Biochemist: The target is the PARK2 co-regulated protein: PPHQRDYLSLHKKTESPIQPLTPLATIVPLGGSVEIEKLDYHHYLPLFFDGLCETVHPYEFFACQGVHDMLDHGGPKIQPVIPQLIIPIKNALNTRNHQVMCTTLKVLQHLVMSGDRVGEVLVPYFRQILPIFNIFKNKNINTGDGIDYSQQKKENIGDLIQETLEMFERFGGEDSFINIKYMVPTYQSCMIN

The starting minibinder is: PSYISLEEFKKRIEAKIKYYERNLKEAEEEGGPEGLISGAKFQIKENKKLLEALQEAIKEKNQ

Co-folded model of the target and the binder:
């Protein structure tokens, strides 16, 4: 596949040794298969989540791909690891980098769907994750930033935040709305159209 | 940019370690939860391993 050839060429050009990124570079093939279900989730899932804050190719691609792959195949192995994911998630969101935040919001949406009771396990950690959402939830500032309106829409971070909060409410159980509302007072419940 | 020097990458890893150390301190002062504490310790350990590898790579490049 073209992605694998481009990745090898990138490493050669930069003279960057694979060693500095060994956890990500040796176990996350571009477009290939890895026995994901046999990975030690307590070790590798937090490493991939820590990489969500990366903005430099190919590390940002590997982190994002590795997270989604593990969430797709982890089943019951995901829930016990969630506490170890919280600070990496907080770090990625607090970069305030548009692409990193949008990627991380999409990861959070995948996470709550990835296993039984994952959404419920996240509720105690909303106070770590959600405060930054207040800054960006209603941000429609798009004046003069050079967004190309013709074909490629820039993702609206406010919409992603609303979508993510709706999923947190849906999968977080009976106390989810109250805990979301406490941290994000402007949130309107998905039970209200 | 898409590509950064090894020296700039090293600085970013050093900053990340300090970030996790601050979060570890805060979690310990609040008395938990244990998963948050162990998660921070794990990330500090792994990023320090990465830092050591970067320092060696920088040394080899500067020959």
């Amino acid at each position: 596949p073209p992605h694998q050839r481009d990745y090898l060429s990138l490493h050669k050009k930069t003279e960057s040794p694979i060693q500095p990124l060994t956890p990500l570079a040796t176990i996350v093939p571009l477009g290939g298969s890895v026995e994901i279900e046999k990975l030690d989730y307590h070790h590798y899932l937090p490493l991939f989540f820590d990489g969500l804050c990366e903005t430099v190719h190919p590390y940002e691609f590997f982190a994002c791909q590795g997270v989604h792959d593990m969430l797709d195949h982890g089943g019951p192995k995901i829930q016990p690891v969630i506490p170890q994911l919280i600070i990496p998630i907080k770090n990625a969101l607090n970069t305030r980098n548009h692409q990193v935040m949008c990627t991380t919001l999409k990861v959070l949406q995948h996470l709550v769907m990835s296993g039984d009771r994952v959404g419920e396990v996240l509720v105690p950690y909303f106070r770590q994750i959600l405060p930054i959402f207040n800054i960006f939830k209603n941000k429609n500032i798009n004046t003069g930033d050079g967004i190309d309106y013709s074909q490629q829409k820039k993702e609206n971070i406010g919409d992603l935040i609303q979508e993510t909060l709706e999923m947190f409410e849906r999968f977080g159980g009976e106390d989810s709305f109250i805990n979301i509302k406490y941290m994000v007072p402007t949130y309107q419940s998905c039970m209200i159209n | 940019p898409s590509y950064i020097s090894l020296e700039e990458f090293k600085k970013r890893i050093e900053a990340k370690i300090k970030y996790y150390e601050r979060n570890l301190k805060e979690a310990e002062e609040e008395g938990g939860p244990e998963g948050l504490i162990s998660g921070a310790k794990f990330q500090i350990k792994e990023n320090k391993k990465l830092l050591e590898a970067l320092q060696e790579a920088i040394k080899e490049k500067n020959q």

Every structure and binding effect here is a computer prediction, not a measurement.

Trial 1 makes E30M in binder helix 1 and F42P in helix 2. What happens?

Structural biologist: E30 forms a salt bridge with target R127, and F42 rests against target H43 and P46. The pair is predicted to be tolerated, but is not kept. Both positions lose their contacts; the binder shifts and gains packing on target K90 and Q128, which may compensate.

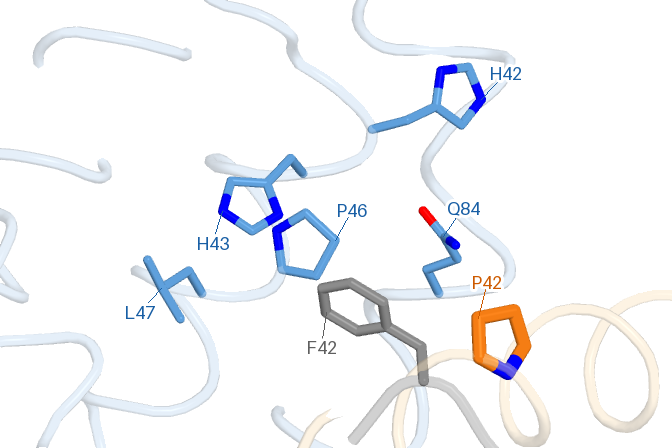
F42P near target H43 and P46, with the old side chain gray, the new one orange and target residues blue. Throughout, dashed lines are the polar contacts of just the one model drawn; the text counts only contacts that most of the models share.

Biochemist: What about F9L in helix 1 with A40F in helix 2?

Structural biologist: F9 contacts target L21, and A40 grazes target I87. Predicted affinity falls steeply, and no reliable complex emerges. Phenylalanine may be too bulky for the alanine's space.

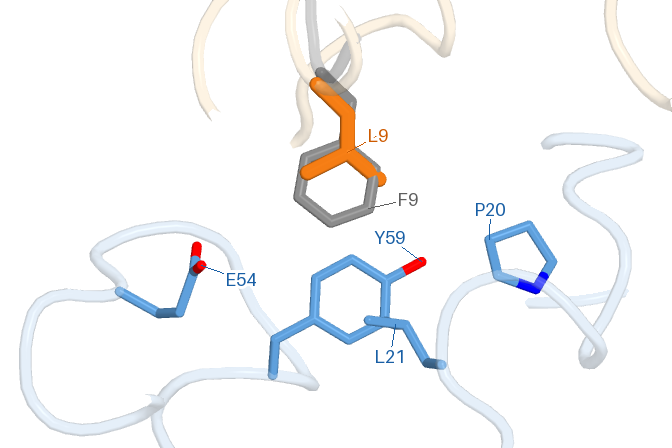
F9L overlaid on the earlier pose, near target L21 and E54.

Biochemist: And R12W in helix 1 with L36D in helix 2?

Structural biologist: R12 pairs with target E54, while L36 covers target I86 and I87. This is predicted to be very damaging. The binder's placement is uncertain, but losing a salt bridge and pressing a charge against isoleucines could both cost.

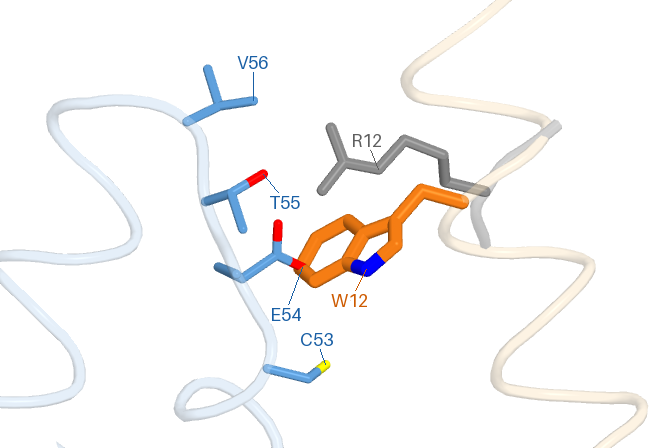
R12W overlaid on the earlier pose, near target E54 and V56.

Biochemist: Trial 4 makes F9Y and K10A, both in helix 1.

Structural biologist: F9 touches target L21; K10 has no stable partner. Predicted affinity rises sharply, making this the current lead. Y9 packs against target E54 and hydrogen-bonds to it, A10 makes no lasting contact, and binder N47 gains a hydrogen bond to target D50. These polar contacts may help, though neither substitution is tested alone.

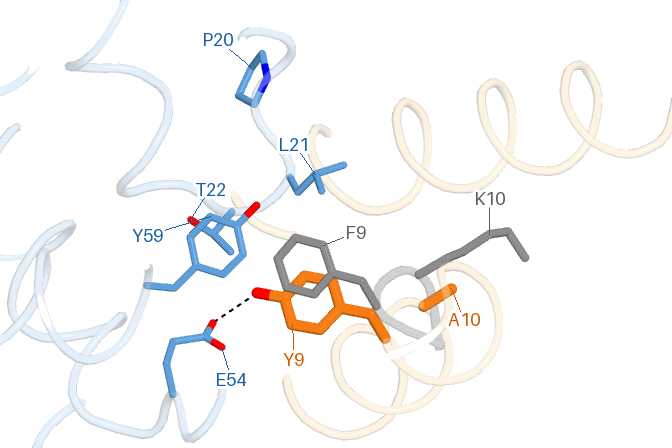
F9Y and K10A, with target L21, E54 and Y59.

Biochemist: How do A27L in helix 1 and L36M in helix 2 fare?

Structural biologist: A27 has no regular contact; L36 lies against target I86, I87 and Q128. The pair is expected to help and joins the current lead. M36 keeps those neighbours and adds target Y125, while L27 brushes I87. Longer nonpolar side chains plausibly cover this patch better.

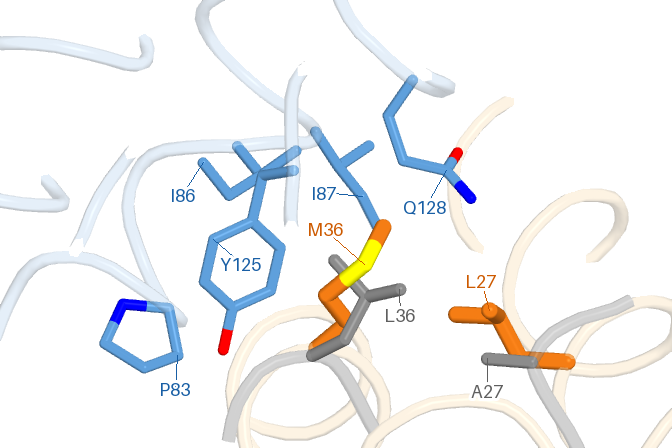
L36M and A27L, with target I86, I87, Y125 and Q128.

Biochemist: What of K16E in helix 1 and E46H in helix 2?

Structural biologist: K16 forms salt bridges with target D50 and E54, and E46 touches target L47. Predicted binding is greatly reduced, with no dependable pose. A glutamate facing two acids probably repels them.

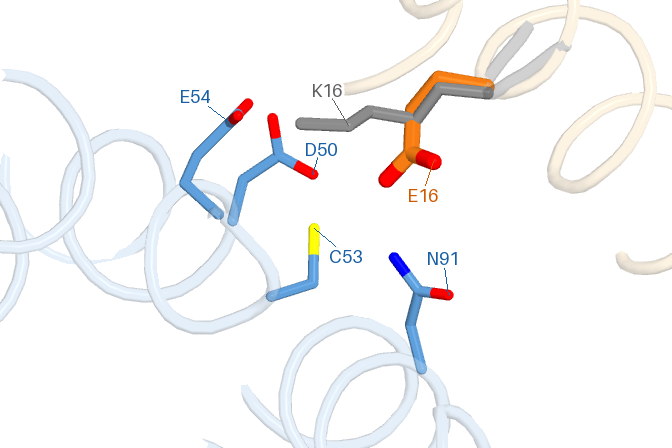
K16E overlaid on the earlier pose, near target D50 and E54.

Biochemist: Trial 7 combines S2E, in the N-terminal loop, with Y9F.

Structural biologist: S2 skims target V56 and H57, and Y9 now leans on target Y59. Predicted binding is essentially unchanged, so the current lead stays. F9 retains that packing, and E2 hydrogen-bonds with target T55 and H57, largely through backbone. Either the tyrosine hydroxyl matters little or the loop offsets its loss.

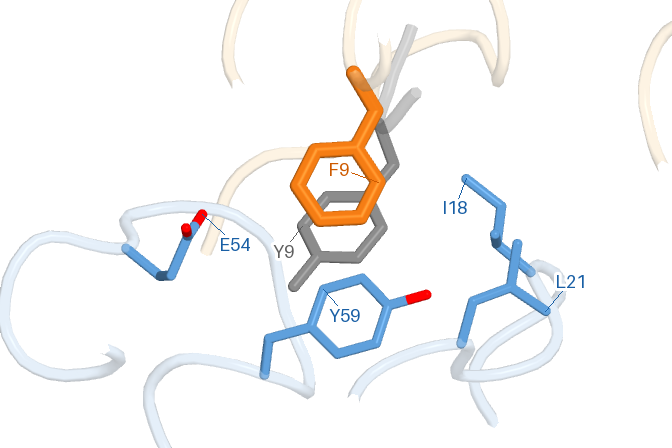
Y9F, with target L21, E54 and Y59.

Biochemist: And R12Y with F42A?

Structural biologist: R12 here only grazes target T55 and V56; F42 covers target H43, P46 and L47. This is expected to hurt badly, and no trustworthy complex results. Since a variant with proline at 42 is tolerated, I cannot simply blame the missing phenylalanine.

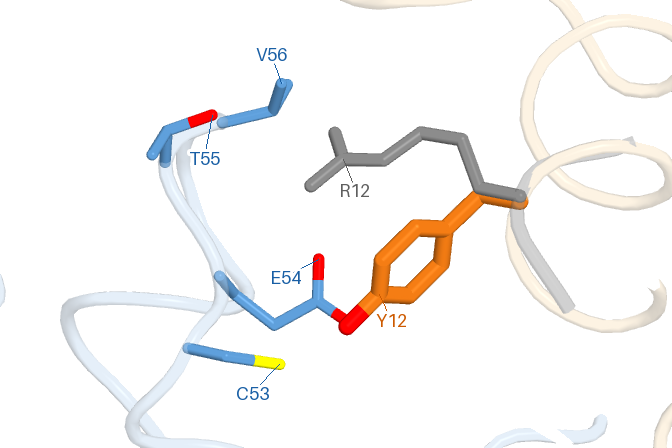
R12Y overlaid on the earlier pose, near target T55 and V56.

Biochemist: How about N23W in helix 1, with F42L?

Structural biologist: N23 touches target I87 and hydrogen-bonds to target K90; F42 has the same partners as before. Predicted affinity falls heavily, leaving the pose unresolved. Tryptophan may crowd a site suited to a small polar residue.

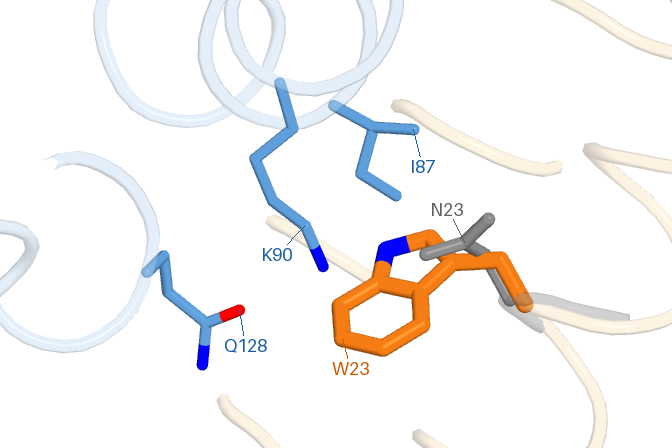
N23W overlaid on the earlier pose, near target I87 and K90.

Biochemist: Trial 10 makes Y3R in the N-terminal loop and N47D in helix 2.

Structural biologist: Y3 lightly touches target V56, and N47 hydrogen-bonds to target D50. Predicted binding is much reduced. Neither replacement holds a contact, and the binder shifts, losing some packing on target V56 and I87. Repulsion between the new aspartate and D50 is a plausible cause.

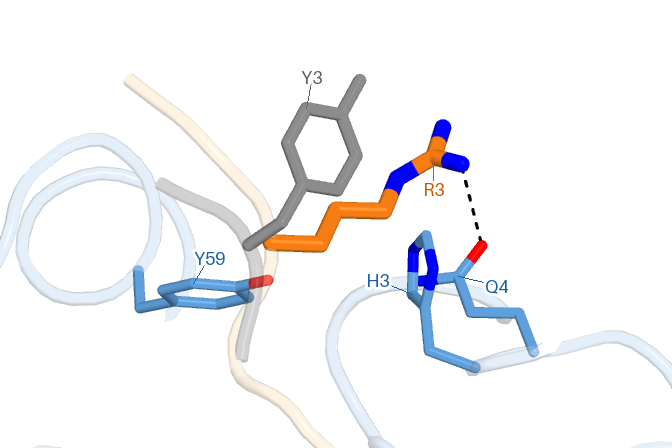
Y3R, with the old binder overlaid on the new pose, near target H3, Q4 and Y59.

Biochemist: What follows from Y19I in helix 1 and G32A in the loop between helices?

Structural biologist: Y19 lies against target I87 and N91, bonding to the latter's backbone; G32 has no steady partner. The pair is predicted to be advantageous and gives the new current lead. I19 only brushes N91, and A32 stays unengaged. The benefit may be indirect: binder N23 switches its hydrogen bond from target K90 to N91, binder L27 settles onto I87, and binder E30 pairs with target R127.

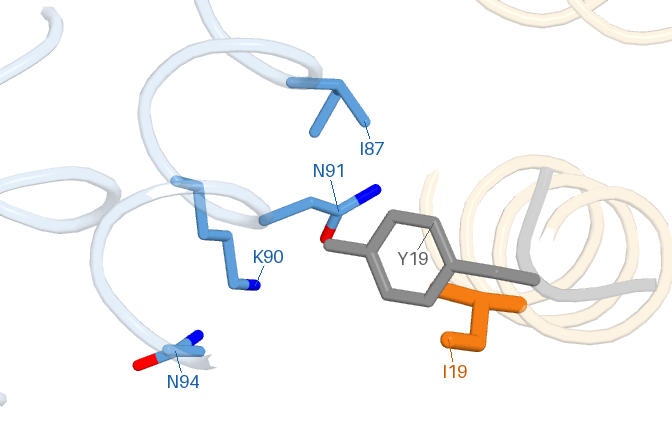
Y19I, with target I87, K90 and N91.

Biochemist: And K16R, together with Q43Y in helix 2?

Structural biologist: K16 pairs with target D50. Q43 hydrogen-bonds to the backbone of target P46 and touches D50 and P88. Predicted affinity falls sharply, although R16 bridges target D50 and E54, and Y43 keeps the packing and bonds to target Q84's backbone instead. Binder E30 loses its salt bridge, but the contacts hardly explain so large a drop.

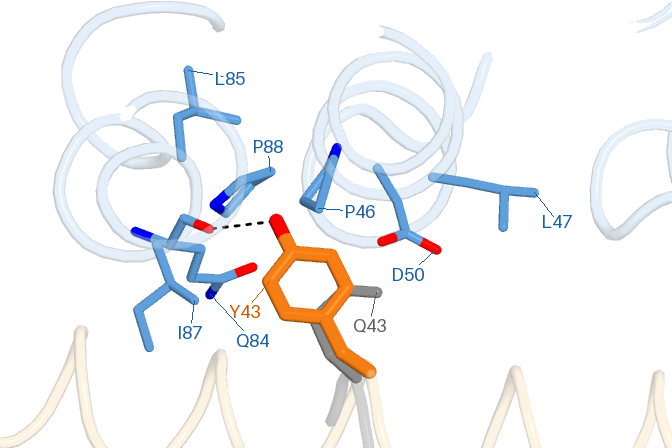
Q43Y, with target P46, D50, Q84 and P88.

Biochemist: Trial 13 is Y3Q with N47M.

Structural biologist: Y3 now rests on target S16 and P17, and N47 still bonds to target D50. This is predicted to be severely damaging, with no credible pose. Losing either contact could matter; these positions again change together.

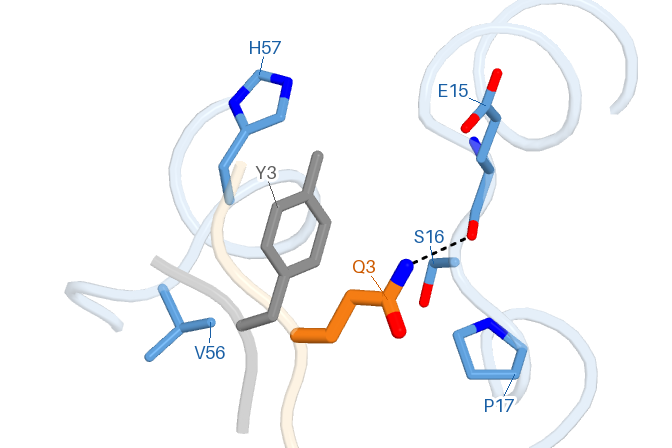
Y3Q, with target S16, P17 and V56.

Biochemist: What about N23F with F42L?

Structural biologist: N23 contacts target I87 and N91; F42 meets target H43, P46 and L47. The pair is expected to hurt greatly, and the binder cannot be placed reliably. A ring at 23 again looks too bulky, though F42L accompanies both aromatic variants.

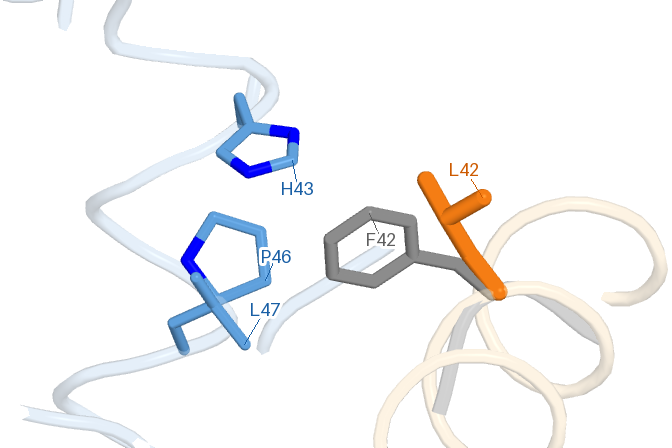
F42L overlaid on the earlier pose, near target H43, P46 and L47.

Biochemist: And L27S with Q43L?

Structural biologist: L27 touches target I87, and Q43 engages target P46, D50 and P88. Predicted binding is about the same, so the current lead stands. S27 just reaches I87. L43 loses the backbone hydrogen bond but packs against all three of the glutamine's partners plus target L47, perhaps an even trade.

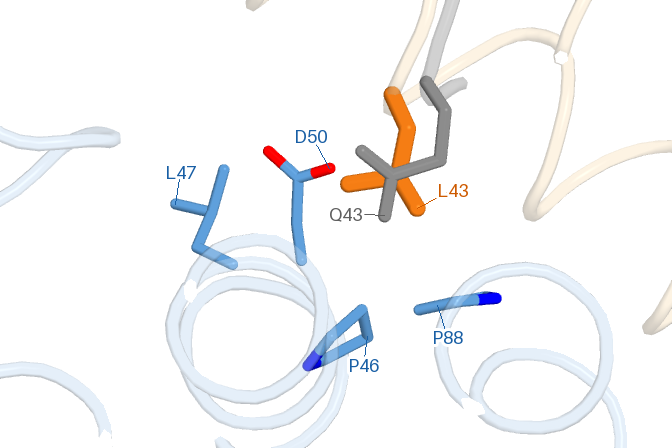
Q43L, with target P46, L47, D50 and P88.

Biochemist: Trial 16 pairs Q43L with G39T, also in helix 2.

Structural biologist: G39 skims target Q84, and Q43 has those same partners. Predicted affinity falls a long way. T39 presses on target Q84 and I87, L43 touches target D50 and P88, and the pose shifts, pulling binder Y20 and N23 off I87. With Q43L tolerated in the previous pair, added bulk at 39 is the likelier cause.

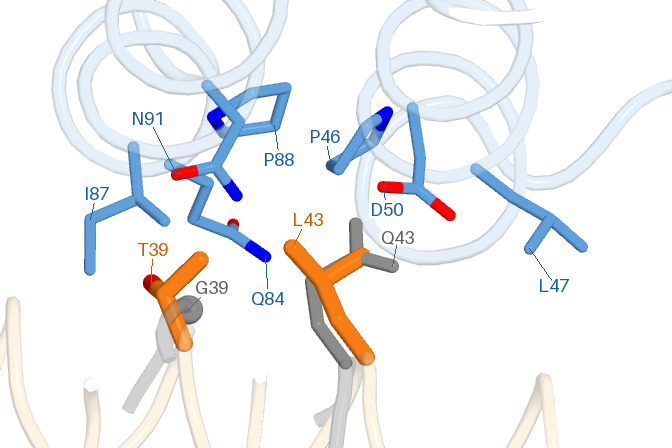
Q43L and G39T, with target D50, Q84, I87 and P88.

Biochemist: Which design ranks highest overall?

Structural biologist: The one from trial 11, carrying F9Y, K10A, Y19I, A27L, G32A and L36M. Its modelled interface is confident, and predicted binding is greatly improved over the start. Its sequence is: PSYISLEEYAKRIEAKIKIYERNLKELEEEGAPEGMISGAKFQIKENKKLLEALQEAIKEKNQ

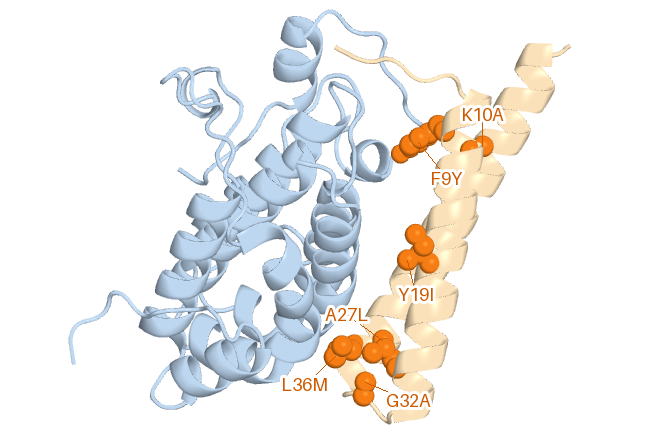
The final complex, with the target pale blue, the binder pale orange and side chains that differ from the start as orange spheres.

Biochemist: So what does this target want from a binder?

Structural biologist: The predictions favor positive charge and hydrogen-bond donors around target D50, supplied by binder K16, Y20 and N47, with R12 and an aromatic residue at 9 near the target's E54 loop. Around target I86, I87 and Y125, they favor nonpolar cover such as binder M36 and L27, a compact polar residue at 23, and small residues at 39 and 40. Near target P46, binder position 43 accepts glutamine or leucine, and F42 adds packing without being clearly essential.

They argue against acids at binder positions 16, 36 and 47, aromatic rings at 12, 23, 40 and 43, and extra bulk at 39. Because substitutions come in pairs, each single-position preference remains an inference.